The target was the Dipeptidylpeptidase IV N-terminal domain-containing protein from Chloroflexota bacterium.

Target sequence: MELISAENGMSPTWSPDGQQIAFLSNRAEGWDLYTMPAGGGEATRLTSGATADDPAWSTDGRWIALERNHRIEAVSPDGKERKVLVEEASHPTWSPTNQLAFARNCDLYVREPDGNERLMLRDADQPHWSADGRTIVFTRRGIWELDVDSGDLRQRTQSPSDESPCIQFDGDIVFIRHGQLMIIHQDGAMTDISYHPSPAGAPDPHPLEIDTVAYQLHDGGNWDIVTASLEHGNVRKLTRATWTSWNARL

Starting binder sequence: MRFVREAYEKLSETFKGDFKDDFEKFIEYLQKNKDSYEKQDKYMAELEKKLGRRIVKRLYRGFLRDIK

A model of the two together, with the target as the first chain:
Amino acid sequence: MELISAENGMSPTWSPDGQQIAFLSNRAEGWDLYTMPAGGGEATRLTSGATADDPAWSTDGRWIALERNHRIEAVSPDGKERKVLVEEASHPTWSPTNQLAFARNCDLYVREPDGNERLMLRDADQPHWSADGRTIVFTRRGIWELDVDSGDLRQRTQSPSDESPCIQFDGDIVFIRHGQLMIIHQDGAMTDISYHPSPAGAPDPHPLEIDTVAYQLHDGGNWDIVTASLEHGNVRKLTRATWTSWNARL
Amino acid sequence: MRFVREAYEKLSETFKGDFKDDFEKFIEYLQKNKDSYEKQDKYMAELEKKLGRRIVKRLYRGFLRDIK
Repeated sequence: MELISAENGMSPTWSPDGQQIAFLSNRAEGWDLYTMPAGGGEATRLTSGATADDPAWSTDGRWIALERNHRIEAVSPDGKERKVLVEEASHPTWSPTNQLAFARNCDLYVREPDGNERLMLRDADQPHWSADGRTIVFTRRGIWELDVDSGDLRQRTQSPSDESPCIQFDGDIVFIRHGQLMIIHQDGAMTDISYHPSPAGAPDPHPLEIDTVAYQLHDGGNWDIVTASLEHGNVRKLTRATWTSWNARL
Repeated sequence: MRFVREAYEKLSETFKGDFKDDFEKFIEYLQKNKDSYEKQDKYMAELEKKLGRRIVKRLYRGFLRDIK
């Protein structure tokens, strides 16, 4: 299969007020950070230089962290301010108190607001910090939970194919298994919640609506940003969407 | 190269594609150039044009785990 690069949208992250989505796109040659209204519409480019990855909107809304050139940088949502936060790092995720968790050499680190960094856990990747700050979910041949205060670990899934976990504010975990959108509930019940056979990736839960998720969906050689209801599907494409394309389906 | 091969297998299954030659060349090139981000980044940028960003980034994450 040939994956031809065209206009793509990947790796969505909600603003904390739910009004905007930041995402990666190659629409201006190379991968850069954009924002758009949460319902779709005109996208605003925030970076240039073609190497942006793994964006995460801070809980206070002031910053969007991203990987670029093997470091994590932050850019303000209006595009006017930038800074480097950490070197040799990937997969940023924010606590509600301005701490930044990230992966470095496949280990989990935390940067405090004053800039101090510390190793939190070895052999943990793709971290996602819960909205209440109490839990970090991550991959380690399956999906795991770290209780931030106690250091206790809990394995939630065992498949090495599980990736891109995110934890909802009710404690349920959305993740990807073999390109399908999955959810595991606090009681251990697990379901496939993909409403399409196409590969999905990089889910991000809506900050205020428990039933809403944004994710990337592969559609005929391209990735698009979509939103969906976890309960009902109702998948809605936000990028490359036109009313004509939607209505012309045969 | 356990983790990168595992990543290849998952990606091949998910996308139902045949990119084995590119995968083997990827491993060989990155192993030879493990000490140069510049060479790695240039190579991966070209490979992304062929295979797409998701595939290349996932293979790279697997490679990084293997050389840790």

All structures and binding effects here were predicted by a model, and experiments might show something different.

## Design 1: binder Asp41 and Lys68

Checked in silico, asparagine in place of Asp41 with alanine in place of Lys68 looked like a downgrade. The mutations removed a negative charge from the binder's third helix and a positive one from its tail. Neither this design nor the starting binder could be placed reliably on the target, so contacts could not explain the result. The starting binder was kept.

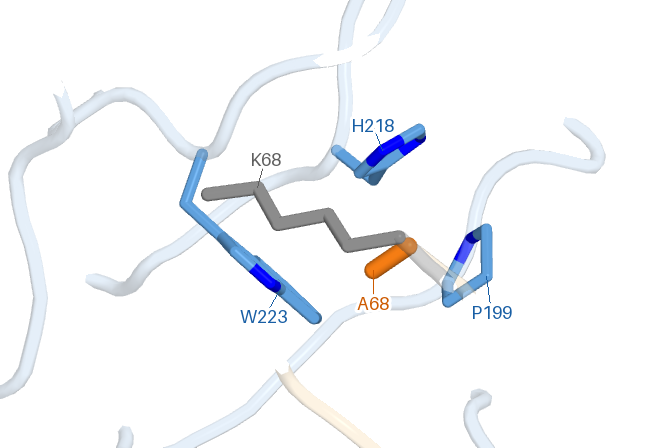
Alanine (orange) in place of binder Lys68 (gray), with the old binder overlaid on the new pose and target Pro199, His218 and Trp223 in blue. These views use one predicted model apiece and draw its polar contacts as dashes; a bond that most other predictions lack is treated as absent in the text.

## Design 2: binder Phe15 and Lys68

Within the binder, leucine in place of Phe15 and valine in place of Lys68 decreased predicted affinity for the target. An aromatic ring in the first helix and a charged side chain at the tail both became aliphatic. The binding arrangement remained uncertain, leaving no structural explanation, and neither mutation was carried forward.

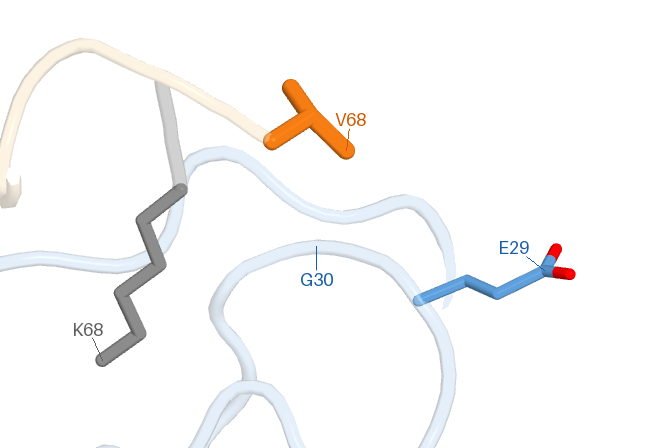
Valine in place of binder Lys68, with the old binder overlaid on the new pose near target Glu29 and Gly30.

## Design 3: binder Lys10

Computational scoring placed leucine in place of Lys10 far above the starting binder. The complex now had a well-defined arrangement, in which Leu10, on the binder's first helix, rested against target Ser161 and His178. Leucine favors helices and can be buried without the cost of stripping water from a charge, which probably suited this patch better than lysine. This became the best design so far.

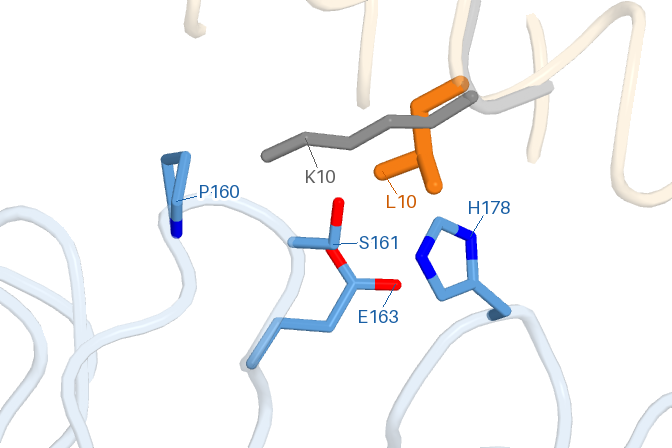
Leucine in place of binder Lys10, beside target Pro160, Ser161, Glu163 and His178.

## Design 4: binder Glu48

Glutamine in place of Glu48 looked like a large downgrade in silico. The glutamate, on the third helix, had only grazed target Trp31, and glutamine made no lasting contact. Elsewhere, binder Thr14 and Phe15 lost their packing against target Pro199, while binder Leu10 traded target His178 for Pro160. New contacts, including a salt bridge from binder Lys57 to target Asp54, apparently did not compensate. Why removing the charge would disturb the first helix was unclear, and Glu48 stayed.

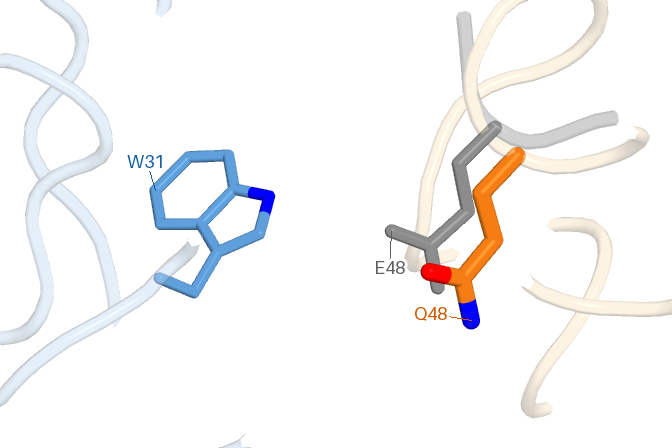
Glutamine in place of binder Glu48, shown with target Trp31.

## Design 5: binder Arg53

Lysine in place of Arg53 sharply decreased the binder's predicted affinity. From the fourth helix, arginine had lain against target Met10, Trp31 and Asp53, forming a salt bridge with that aspartate and a hydrogen bond to the backbone of target Ala52. Lysine kept the salt bridge and the two hydrophobic neighbors but lost the hydrogen bond and the packing against the aspartate, which binder Lys57 picked up. In this setting, arginine's broad guanidinium group seemed to offer more than charge alone. The mutation was dropped.

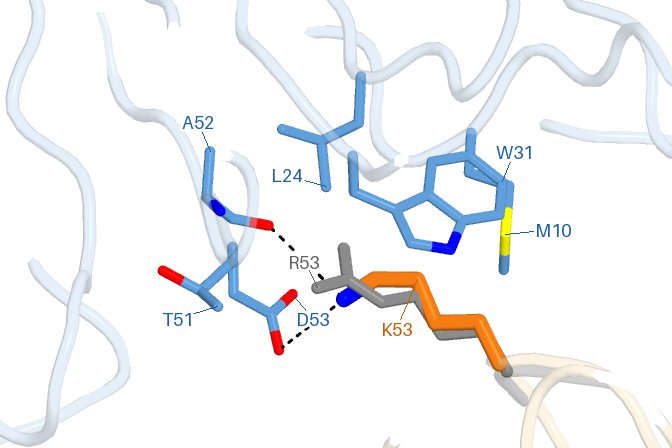
Lysine in place of binder Arg53, among target Met10, Trp31, Ala52 and Asp53.

## Design 6: binder Leu64 and Lys68

The model ranked valine in place of Leu64, with serine in place of Lys68, far below the best design so far. Leucine and valine alike only brushed target Cys106. Binder Lys68, however, had formed a salt bridge with target Asp107 and a hydrogen bond to the backbone of target Asn105, and the short, neutral serine made neither. That loss was the likelier cause, although the mutations were not tested separately. Both were discarded.

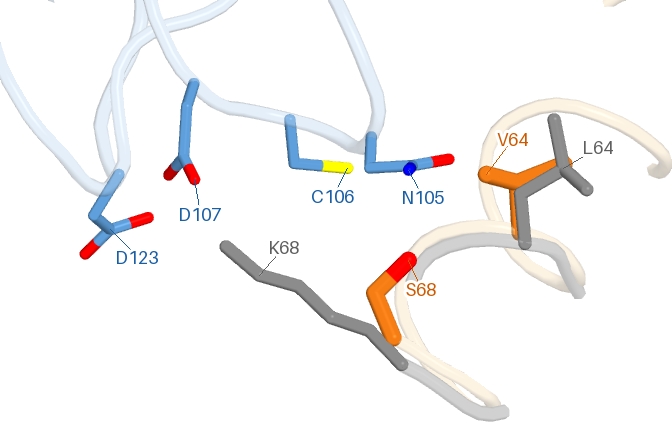
Serine in place of binder Lys68 and valine in place of Leu64, near target Asn105, Cys106 and Asp107.

## Design 7: binder Lys57 and Arg65

In silico, serine in place of Lys57 with glutamate in place of Arg65 appeared to be a major downgrade. Both original residues had made salt bridges from the fourth helix, Lys57 to target Asp53 and Arg65 to target Asp123. The mutated binder could no longer be positioned with confidence. Removing one positive charge and reversing another probably spoiled the helix's match to this acidic surface, and neither mutation was kept.

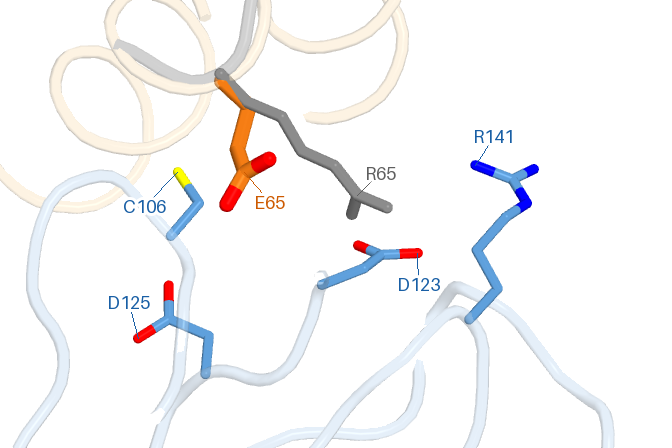
Glutamate in place of binder Arg65, overlaid on the earlier pose near target Cys106, Asp123 and Asp125.

## Design 8: binder Arg53 and Leu64

Proline in place of Arg53 and alanine in place of Leu64 greatly reduced computed affinity. The arginine had engaged target Met10, Trp31, Ala52 and Asp53, whereas the leucine had hardly reached target Cys106. No dependable binding arrangement emerged after the change. Proline lacks a backbone amide hydrogen and could have distorted the fourth helix as well as removing arginine's contacts, though its effect was not isolated. The pair was set aside.

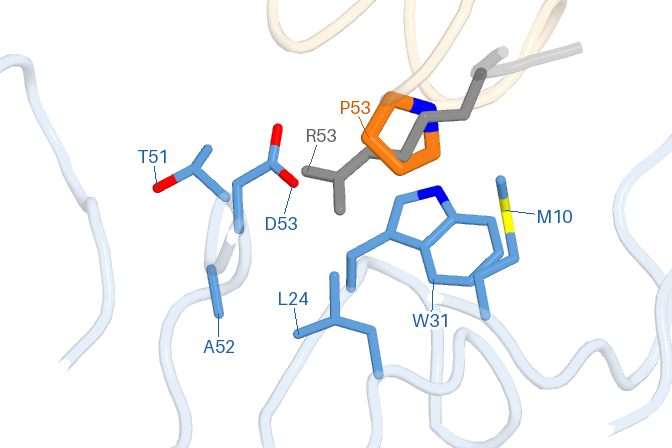
Proline in place of binder Arg53, shown with target Met10, Trp31, Ala52 and Asp53.

## Design 9: binder Leu10 and Leu64

Tyrosine in place of Leu10 with isoleucine in place of Leu64 scored below the best design so far in the model. Tyrosine retained leucine's packing against target Ser161 and His178 and added a hydrogen bond to target Glu163, while isoleucine only skimmed target Asn105 and Cys106. However, binder Phe15 lost contact with target His218, and binder Arg53 with target Met10. The new hydrogen bond may have come at the expense of fit elsewhere. Both leucines stayed.

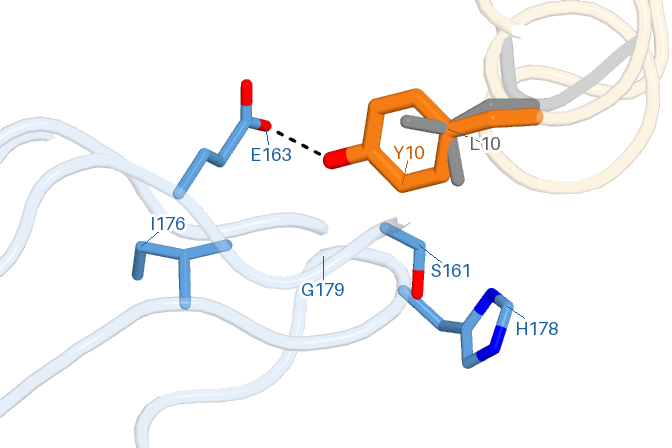
Tyrosine in place of binder Leu10, beside target Ser161, Glu163 and His178.

## Design 10: binder Gly17 and Leu64

Checked in silico, isoleucine in place of Gly17 with lysine in place of Leu64 looked like an upgrade. Binder position 17, in a loop, made no persistent target contact before or after, and position 64 still only grazed target Cys106. The visible gain was binder Tyr60 settling against target His70. Isoleucine may have stiffened the loop, or lysine may have complemented the acidic surface facing the fourth helix, but neither could be credited alone. Both joined Leu10 in the new best design so far.

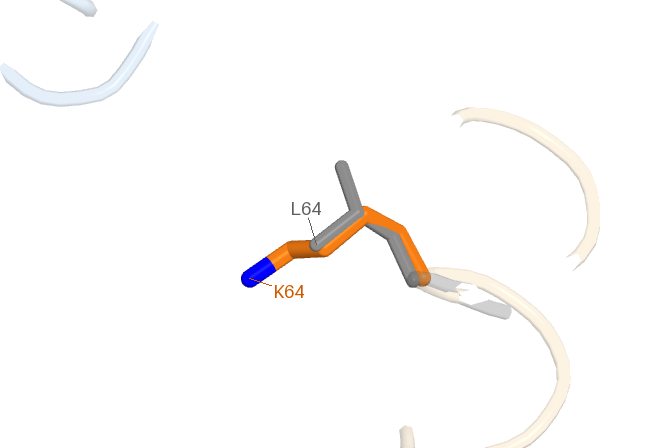
Lysine in place of binder Leu64, with no target residue near enough to be drawn.

## Design 11: binder Phe15 and Asp41

Within the binder, tyrosine in place of Phe15 and alanine in place of Asp41 strongly decreased predicted affinity. Phenylalanine had nestled against target Pro199, His218 and Trp223, and tyrosine lost the histidine contact. Aspartate had touched and hydrogen-bonded to target His70, which alanine did not reach. An added hydroxyl in a ring-lined patch, the missing hydrogen bond, or both could have been responsible. Neither mutation was retained.

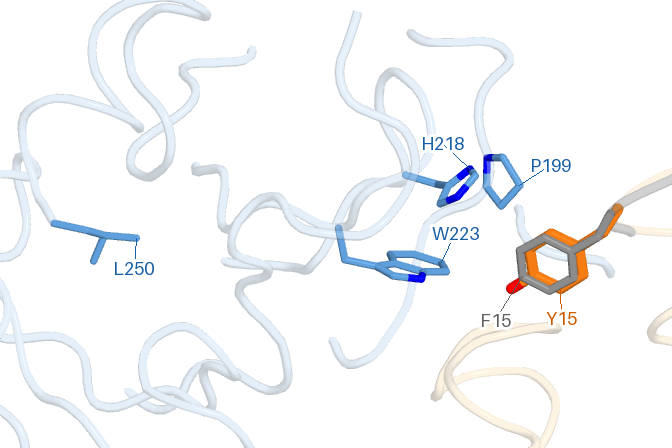
Tyrosine in place of binder Phe15, near target Pro199, His218 and Trp223.

## Design 12: binder Arg61

Computational scoring put glutamine in place of Arg61 about level with the best design so far. The arginine, on the fourth helix, had leaned on target Gln126 and formed a salt bridge with target Glu163. Glutamine instead hydrogen-bonded to that same Gln126. The exchange may have been roughly even, especially since binder Arg54 and Arg58 also paired with target Glu163. With no clear gain, Arg61 stayed.

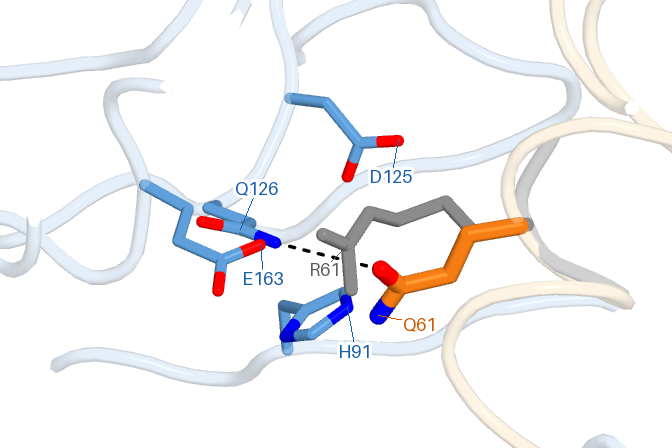
Glutamine in place of binder Arg61, among target His91, Asp125, Gln126 and Glu163.

## Design 13: binder Lys49 and Arg61

Tyrosine in place of Lys49 with lysine in place of Arg61 looked like a severe downgrade in silico. Binder Lys49, on the third helix, had no regular partner on the target, while Arg61 had contacted target Gln126 and Glu163. The mutated binder's placement was too uncertain to interpret. Since glutamine had been tolerated at position 61, the tyrosine was a reasonable suspect, but a poor fit by lysine could not be excluded. Both mutations were dropped.

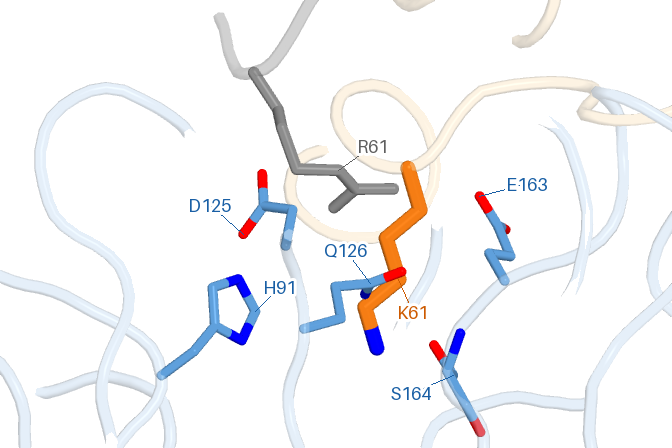
Lysine in place of binder Arg61, overlaid on the earlier pose near target Asp125, Gln126 and Glu163.

## Design 14: binder Arg53 again

Lysine in place of Arg53, now in a binder carrying Ile17 and Lys64, left predicted affinity essentially unchanged. Here arginine contacted target Met10, Trp31 and the Ala52 backbone, but lacked its earlier salt bridge to target Asp53. Lysine gave up the backbone hydrogen bond and gained that bridge, plausibly an even trade, whereas in design 5 the bridge had already been present. A mutation's effect could thus depend on the surrounding sequence. Arginine was retained.

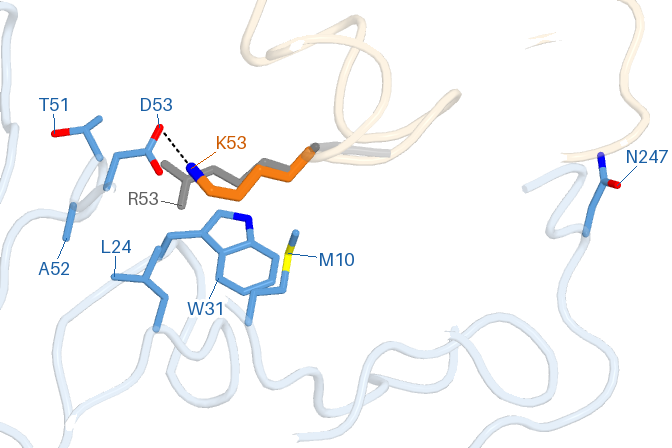
Lysine in place of binder Arg53, beside target Met10, Trp31, Ala52 and Asp53.

## Design 15: binder Glu13 and Glu48

The model placed asparagine in place of Glu13, with glycine in place of Glu48, below the best design so far. The glutamates had made glancing contacts with target His178 and Trp31, respectively, and both contacts disappeared. Binder Arg65 also came close to the like-charged target Arg141. That repulsion, or glycine loosening the third helix, may have mattered more than the faint contacts lost. Both glutamates stayed.

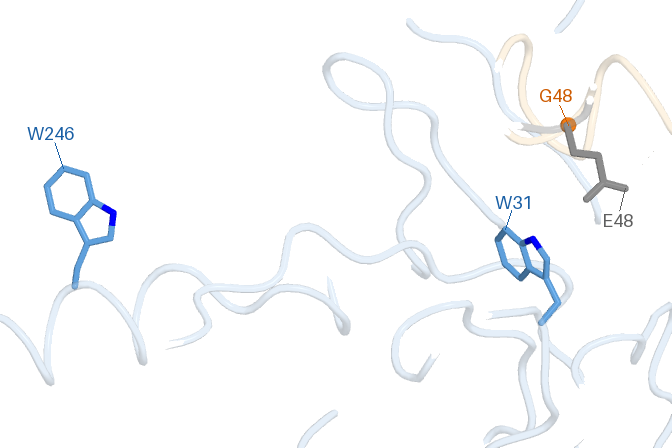
Glycine in place of binder Glu48, shown with target Trp31 and Trp246.

## Design 16: binder Lys49 and Arg53

Tested in silico, leucine in place of Lys49 with methionine in place of Arg53 looked like a large downgrade. Position 49 remained without a stable target contact, and methionine kept none of arginine's interactions with target Met10, Trp31 and Ala52. The binder shifted, and its Arg54 lost a salt bridge to target Glu163. This suggested that position 53 needed a charged tip as well as a long chain, although the leucine may have contributed. Neither mutation was kept.

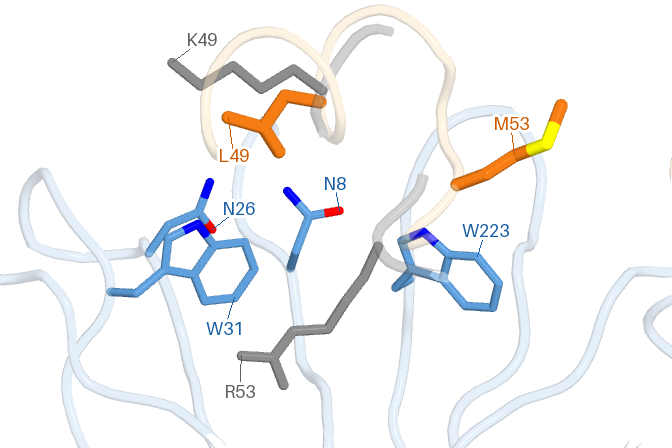
Methionine in place of binder Arg53 and leucine in place of Lys49, with the old binder overlaid on the new pose near target Asn8, Asn26, Trp31 and Trp223.

## Design 17: binder Leu51 and Arg65

Phenylalanine in place of both Leu51 and Arg65 greatly lowered predicted affinity. Position 51, on the third helix, did not engage the target with either side chain. At position 65, the ring lay against target Cys106 and Asp125 but could not reproduce arginine's salt bridge to target Asp123. Binder Arg61 and Lys68 gained polar contacts, while binder Tyr60 lost its packing against target His70, and Lys68 against target Asn105. A nonpolar ring probably suited the acidic patch poorly, though extra bulk at position 51 might also have disturbed the fold. Both were discarded.

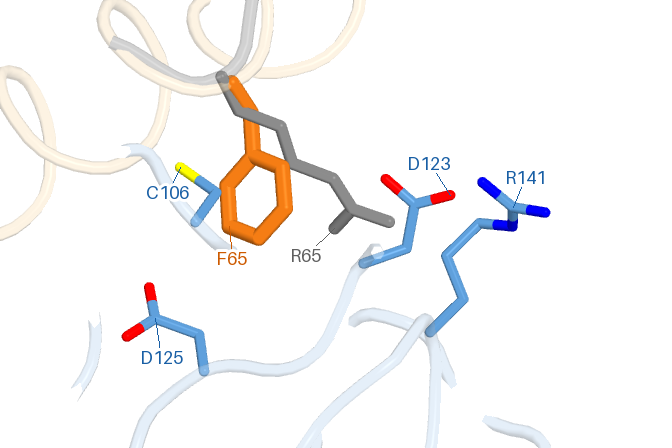
Phenylalanine in place of binder Arg65, near target Cys106, Asp123, Asp125 and Arg141.

## What the predictions favored

Design 10 was the best overall and was predicted to be far better than the start. It carried leucine in place of Lys10, isoleucine in place of Gly17 and lysine in place of Leu64.

Final binder sequence: MRFVREAYELLSETFKIDFKDDFEKFIEYLQKNKDSYEKQDKYMAELEKKLGRRIVKRLYRGFKRDIK

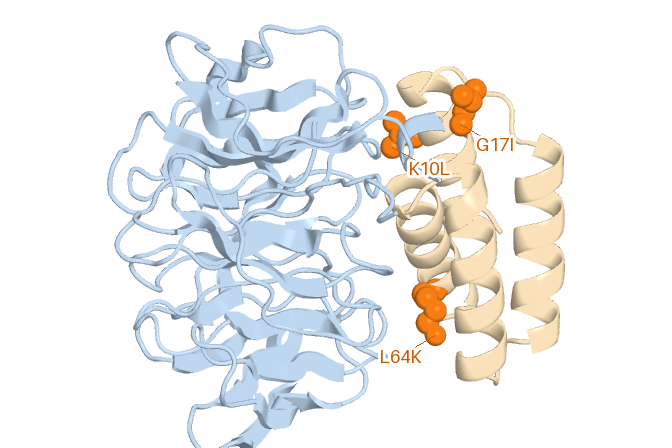
The whole final complex, with the target pale blue, the binder pale orange and the side chains that differed from the start as orange spheres.

On the binder's first helix, the predictions favored nonpolar side chains: Leu10 against target Ser161 and His178, and Phe15 against target Pro199, His218 and Trp223. The third helix supplied hydrogen bonds, from Asp41 to target His70 and from the untested Tyr37 to target Glu88. It also did better with Glu48 retained, despite that residue's faint contact.

Along the fourth helix and tail, the predictions favored long, positive side chains. Binder Arg54 and Arg58 paired with target Glu163, Lys57 with target Asp53, Arg65 with target Asp123 and Lys68 with target Asp107. Arginine was the safest choice at binder position 53, against target Met10 and Trp31, since lysine matched it in only one background. Position 61 tolerated glutamine.

The predictions disfavored charge at binder position 10 in the form of lysine, and designs that removed the positive charge at positions 53, 57, 65 or 68 or put tyrosine at 10 or 15. Those latter warnings came from paired mutations, so each position's share of the loss remained uncertain.